# Reshaping a minibinder against a YbjN domain-containing protein

Our target was a YbjN domain-containing protein from Thermomonosporaceae.

Target sequence: MPQSGVIRPDLDRIERILERLQVASIRDTRGRLATRWQCYSLFFTFDGDGEVYAARTIYDRFFTVDDKPALRAVLDEWNRDTVGLKVYTATDDDGTVIIVSEATTHIGGGVTSEQFAATTTAWLNAAGSFHLWLGPRLFLAGLPGDPV

Starting minibinder: GTVDLDGEPLAAFVSNGALFLFDADDNLVSFARVDLDADERSVARAVRRFARRFLRRRGVDPRGRSVPVLVSAYNANDEFVQFSLDVDLDEDDN

Every structure and every change in binding here was predicted by computation, and none was measured.

## Trial 1

We began with three swaps in the binder's first two strands: Ala11→Glu, Phe13→Asn and Phe22→Asp. On the target, Ala11 had touched Arg30, Phe13 had covered Ser41 and Phe43, and Phe22 had rested on Ile58.

Predicted binding was sharply reduced, and no reliable binding position emerged. Small polar groups probably covered this hydrophobic surface poorly. The starting design remained the current lead.

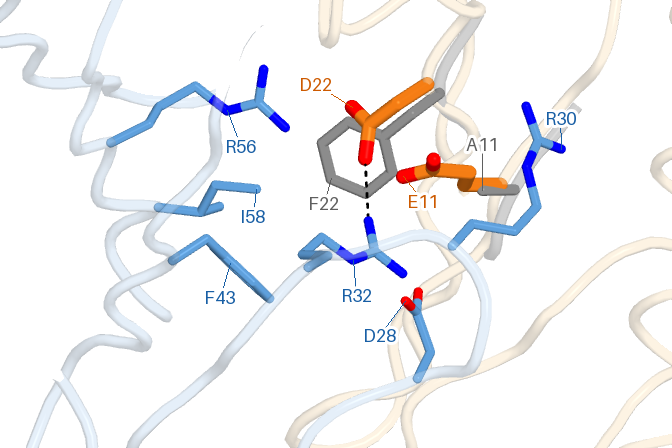
Ala11→Glu and Phe22→Asp near target Arg30, Phe43 and Ile58, with old side chains gray, new ones orange and target residues blue. In every panel, a dashed line is a polar contact in that particular model; the description keeps to bonds found in a majority of the models.

## Trial 2

Next came Ala24→Gly and Asp26→Ser in a loop, with Ser84→Pro in the last strand. Ala24's backbone had hydrogen-bonded to target Arg30. Asp26 had formed a salt bridge with that arginine but sat near the target's negative Asp47, while Ser84 had grazed target residues 26 to 28.

Predicted affinity was higher, and this became the current lead. Ser26 hydrogen-bonded to Asp47, and although Gly24 lost contact, binder Leu10 picked up a backbone bond to Arg30. Relief of charge repulsion may have helped, but no swap was tested alone.

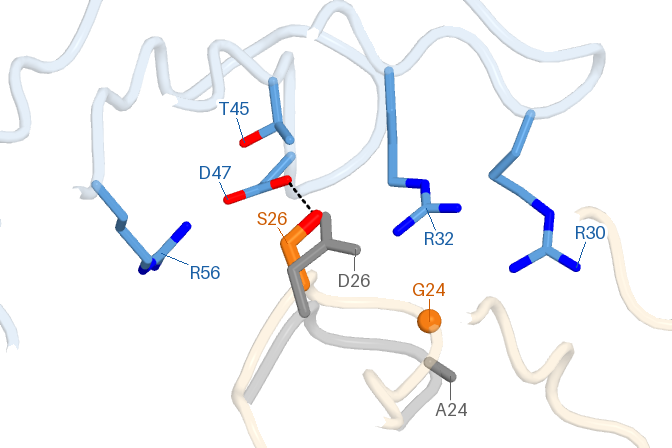
Asp26→Ser and Ala24→Gly beside target Arg30, Thr45 and Asp47.

## Trial 3

Here we had Ser15→Gly, Phe20→Tyr and Phe80→Met, all in strands. Ser15 had brushed target Arg36 and Ser41, Phe20 had lain against Ile58, and Phe80 against Arg36.

Predicted binding was essentially unchanged, so the current lead stood. Gly15 made no lasting contact, while Tyr20 and Met80 kept their predecessors' partners, suggesting that similar bulk sufficed.

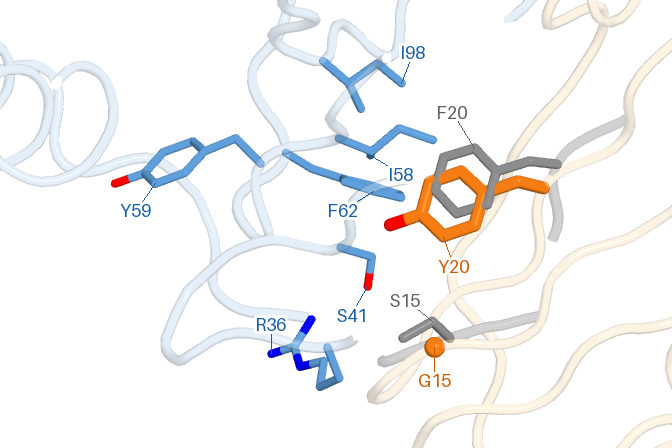
Phe20→Tyr and Ser15→Gly near target Arg36, Ser41 and Ile58.

## Trial 4

Now take Ala11→Ser and Phe31→His. Ala11 had been touching target Arg32. Phe31, in the third strand, had nestled among target Ala90, Thr91, Asp92, Thr96 and Ile98.

The pair was predicted to weaken binding and was dropped. Ser11 hydrogen-bonded to Arg32, and His31 to the backbone of Thr96, but contact with Ala90 vanished. A smaller, more polar ring may have filled that pocket less well.

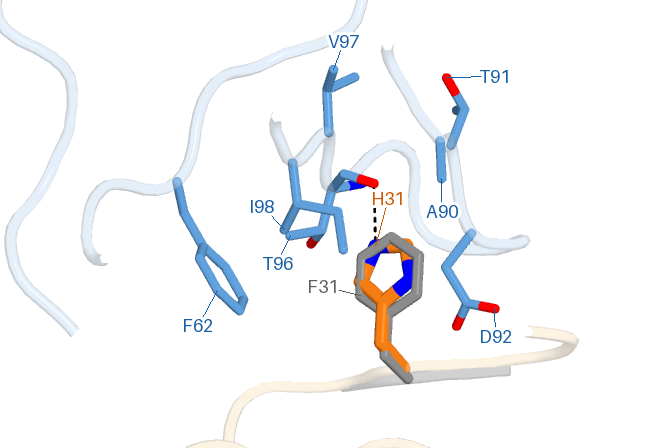
Phe31→His among target Ala90, Asp92, Thr96 and Ile98.

## Trial 5

Phe20→Tyr returned, this time with the reversal Ser26→Asp. Phe20 had rested on target Ile58, and Ser26 had touched Thr45 and bonded to Asp47.

Predicted binding was improved, giving us a new current lead. Tyr20 reached target Ile98 as well as Ile58, and Asp26 regained its salt bridge to Arg30, despite again sitting near Asp47. Extra packing and charge pairing may both have contributed. This also cast doubt on charge relief as the explanation for trial 2.

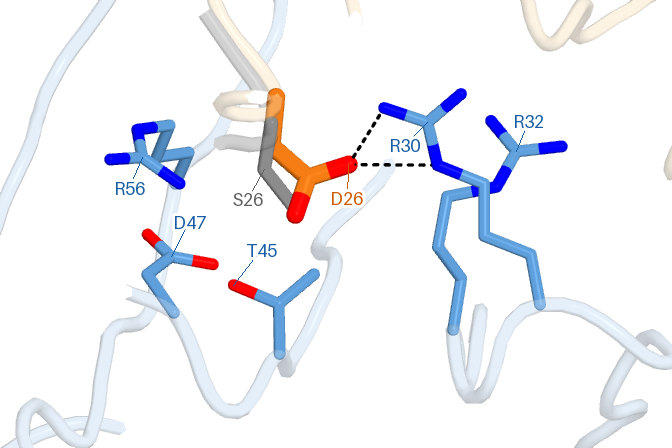
Ser26→Asp beside target Arg30, Thr45 and Asp47.

## Trial 6

This trial paired Phe31→Asn with Arg58→Lys in the helix. Phe31 had filled its pocket and bonded through its backbone to target Asp92, while binder Arg58 had formed a salt bridge with target Asp93.

Predicted affinity was far lower, with no dependable model of the complex, and neither swap was kept. Lysine preserves the positive charge, so the lost aromatic ring was the likelier cause.

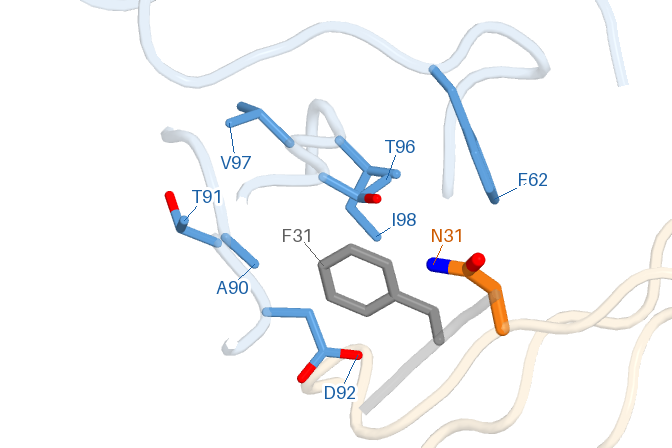
Phe31→Asn, overlaid on the earlier design's pose, among target Ala90, Thr96 and Ile98.

## Trial 7

Then came Leu28→Met, Ser30→Ala and Phe80→Leu. From its loop, Leu28 had touched target Ile58 and Ile98. Ser30, in the third strand, had hydrogen-bonded to target Asp92, and Phe80 had leaned on Arg36.

These swaps were predicted to weaken binding, and we left them behind. Met28 and Leu80 kept the same partners, but Ala30, lacking a hydroxyl, only grazed Asp92. That missing hydrogen bond was a plausible cost.

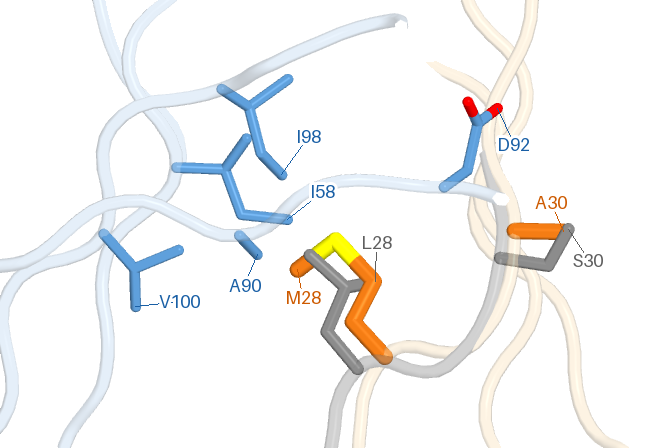
Leu28→Met and Ser30→Ala near target Ile58, Asp92 and Ile98.

## Trial 8

Three strand positions changed together: Tyr20→Arg, Val69→Glu and Phe83→Arg. Tyr20 had covered target Ile58 and Ile98, whereas Val69 had only skimmed Arg32, and Phe83 Ile26.

Predicted binding was greatly reduced, no trustworthy pose was found, and the current lead held. A charge against the isoleucines was probably unfavorable, and the other new charges may have disturbed the binder's own fold.

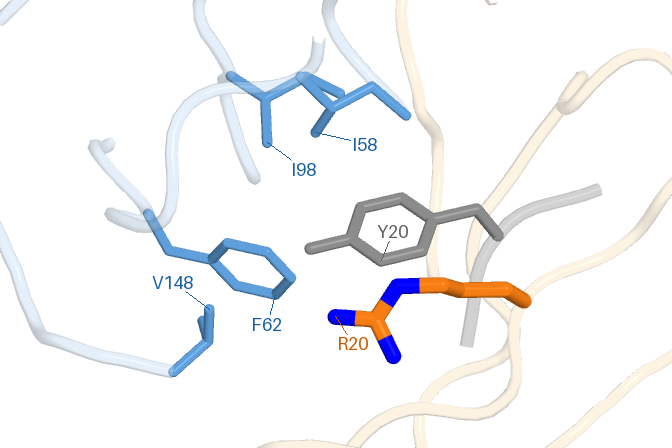
Tyr20→Arg, overlaid on the earlier design's pose, near target Ile58, Phe62 and Ile98.

## Trial 9

Consider Ala11→Ser, Phe13→Trp and Asp39→Leu. Ala11 had touched target Arg30, and Phe13 had lain over Ser41 and Phe43. Asp39, in the helix, had no lasting target partner.

The combination was predicted to strengthen binding and became the current lead. The binder shifted, and Trp13 extended to target Ile26 and Ala34 while hydrogen-bonding to Ser41. Binder Asn16 gained bonds to target Trp37, Gln38 and Asp60, though Tyr20 and Leu28 let go of Ile98. Ser11 made only glancing contact and Leu39 none that lasted, so the broader ring was the likeliest contributor, though it was not tested alone.

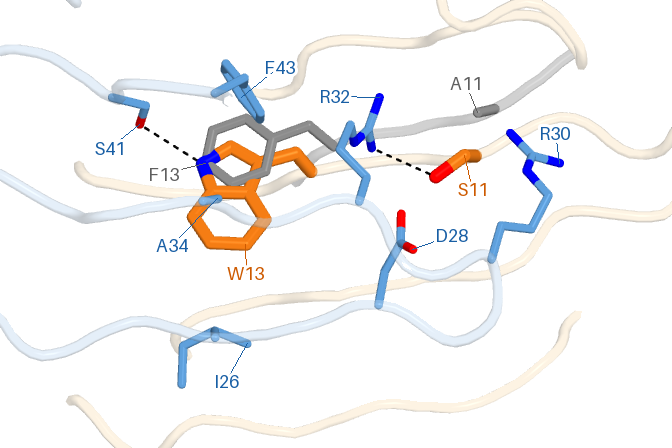
Phe13→Trp and Ala11→Ser near target Ile26, Arg30, Ala34, Ser41 and Phe43.

## Trial 10

The next swaps were Leu19→Met, Gly24→Ser and Pro84→Ser. Only Gly24, in its loop, had been touching the target, lightly, at Arg30.

Predicted affinity stayed about level, and so the current lead remained. Ser24 made a backbone bond to Arg30, while Met19 and Ser84 stayed out of contact. These peripheral positions seemed tolerant.

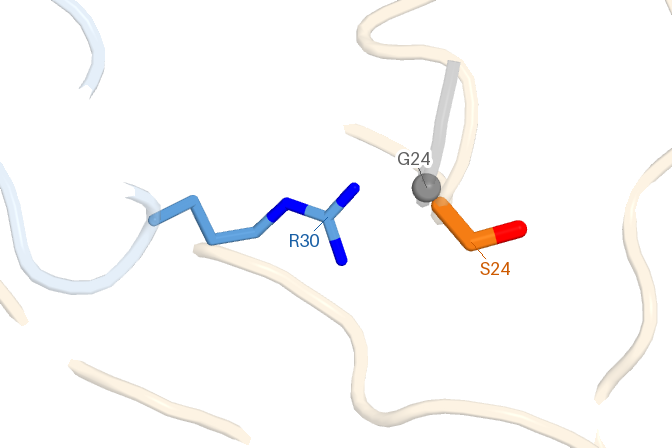
Gly24→Ser beside target Arg30.

## Trial 11

We then tried Phe31→Ile and Arg53→Val. Phe31 had spanned target Ala90 to Asp92 and Thr96 to Ile98, and Arg53 had reached from the helix to target Asp93.

Predicted binding was much reduced, and both swaps were discarded. Ile31 kept the backbone bond to Asp92 and touched target Phe62, but lost Ala90, Thr91 and Val97. Val53 lost the target altogether. Hydrophobicity alone was apparently not enough at position 31, although the missing arginine could share the blame.

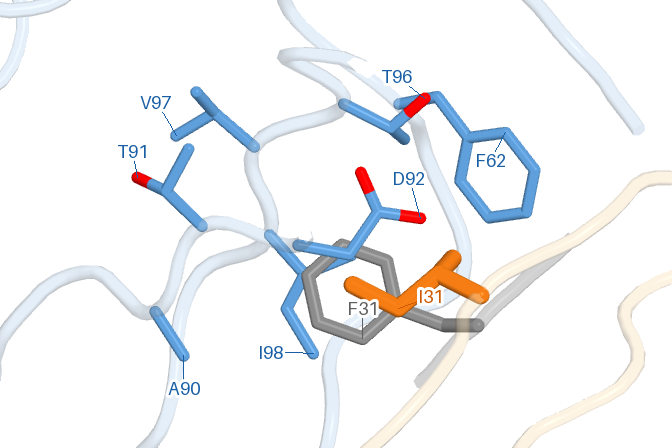
Phe31→Ile among target Phe62, Ala90, Thr91 and Ile98.

## Trial 12

This set was Pro9→Ala, Arg33→His and Asp78→Ser. Pro9's backbone had bonded to target Arg30. Arg33, in the third strand, had touched target Phe62 and bonded to the backbone of Asp146 and Pro147. Asp78, in the last strand, had paired with target Arg36.

Predicted affinity was lower, leaving the current lead in place. Ala9 kept its bond, His33 touched Phe62 and Val148 without the hydrogen bonds, and Ser78 lost the salt bridge. Either polar loss might have mattered.

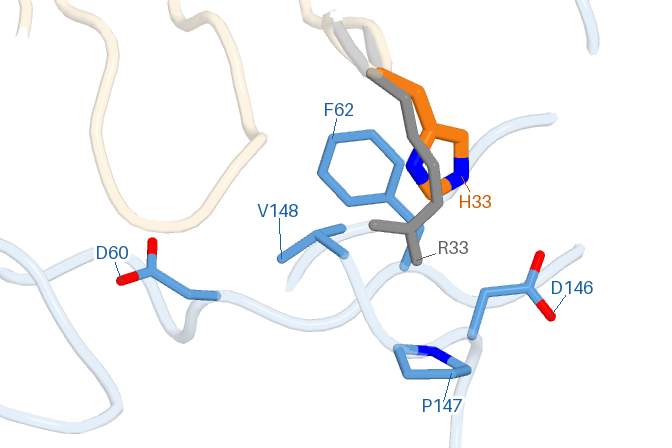
Arg33→His near target Phe62, Asp146, Pro147 and Val148.

## Trial 13

Next were Trp13→Tyr, Arg33→Gln and Phe80→Trp. Trp13 had covered the patch around target Phe43, Arg33 had contacted Phe62, Asp146 and Pro147, and Phe80 now rested on Ile26.

Predicted binding showed no clear change, and nothing was carried forward. Tyr13 retained Ile26, Ala34 and Phe43 but lost Ser41, Trp80 stayed on Ile26, and Gln33 kept only Phe62. Arg33's hydrogen bonds therefore looked dispensable, at least in this combination.

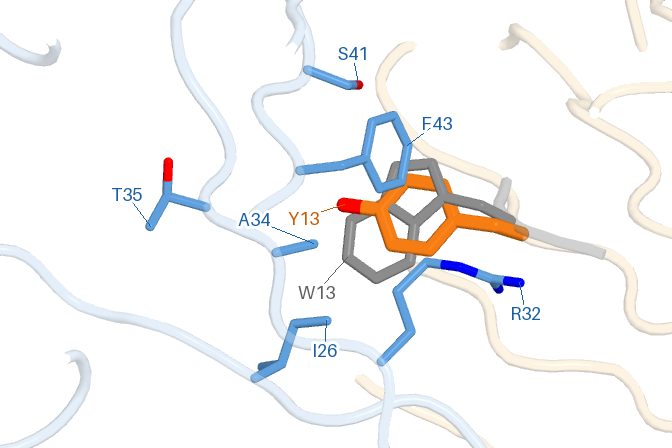
Trp13→Tyr near target Ile26, Ala34, Ser41 and Phe43.

## Trial 14

Here the swaps were Phe31→Val and Arg53→Glu. As before, Phe31 had occupied the pocket by target Ala90, and Arg53 had touched Asp93.

The pair was predicted to weaken binding severely and was set aside. Val31 touched Phe62, Thr96 and Ile98 but missed Ala90, Thr91 and Val97, and binder Ser30 lost its bond to Asp92. Glu53 made no lasting contact. Valine was probably too small, and glutamate may have been repelled by Asp93.

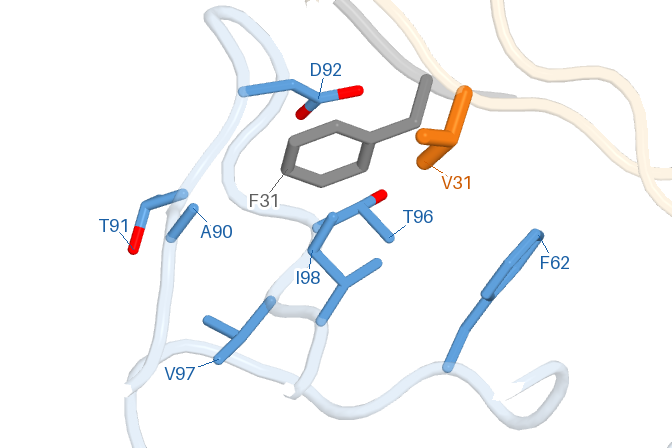
Phe31→Val among target Phe62, Ala90, Thr96 and Ile98.

## Trial 15

Now take Phe22→Ser and Phe31→Tyr. In the second strand, Phe22 had been lying against target Arg32 and Phe43, while Phe31 sat in its usual pocket.

Predicted affinity was far lower, so the current lead stayed. Ser22 hydrogen-bonded to Arg32 but left Phe43, and Tyr31 lost Ala90, Thr91 and Val97. The pocket may have had no room for a hydroxyl, though removing the ring at position 22 could also have been costly.

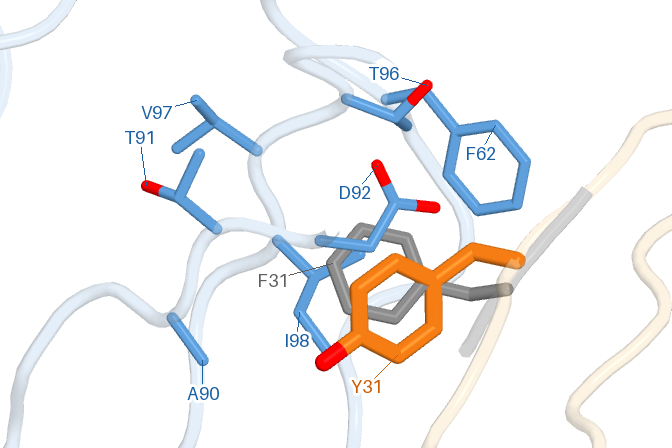
Phe31→Tyr among target Phe62, Ala90, Thr91 and Val97.

## Trial 16

This trial combined Arg33→Val, Tyr74→Met and Phe80→Ile. Arg33 had contacted target Phe62, Asp146 and Pro147. Tyr74, in the fourth strand, had leaned on target Arg36, and Phe80 on Ile26.

Predicted binding was strongly reduced, and the swaps were dropped. Val33 kept only Phe62, Met74 touched Arg36 and Ile26, and Ile80 stayed on Ile26. Gln33 had shed the same contacts with no net penalty, so the contacts did not readily explain a drop this large.

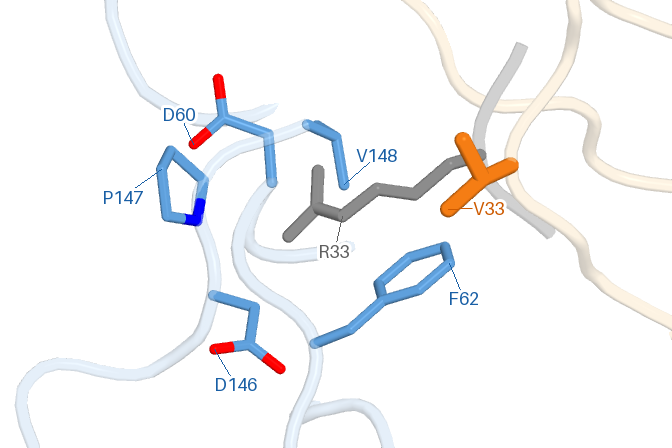
Arg33→Val near target Phe62, Asp146 and Pro147.

## What this target wants

The best design came from trial 9. It differed from the start by Ser11, Trp13, Tyr20, Gly24, Leu39 and Pro84, and its predicted affinity was far higher, with a confidently modelled interface.

Final sequence: GTVDLDGEPLSAWVSNGALYLFDGDDNLVSFARVDLDALERSVARAVRRFARRFLRRRGVDPRGRSVPVLVSAYNANDEFVQFPLDVDLDEDDN

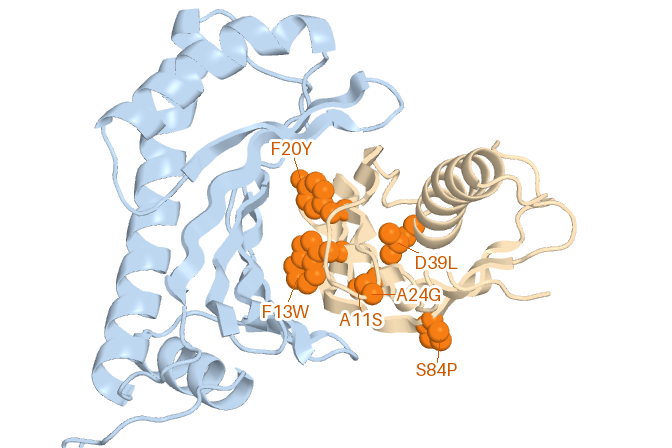
The whole final complex, with the target pale blue, the binder pale orange and side chains that differ from the start as orange spheres.

The predictions favored aromatic side chains on the binder's strands. Position 31 called for phenylalanine in the pocket by target Ala90 and Ile98, since every variant replacing it had lower predicted affinity, though each carried another swap. Position 13 suited a large ring, tryptophan or tyrosine, over target Ile26, Ala34 and Phe43. Tyr20 against target Ile58 and Phe62, and Phe22 against Arg32 and Phe43, completed this surface.

Around those rings, the models favored matched polar partners: binder Ser30 with target Asp92, Asn16 with target Asp60, the acidic Asp26 and Asp78 with target Arg32 and Arg36, and helix arginines near target Asp93. Binder position 33 accepted arginine or glutamine.

Above all, the predictions argued against trading the central rings for small or charged side chains, even when a new hydrogen bond was on offer.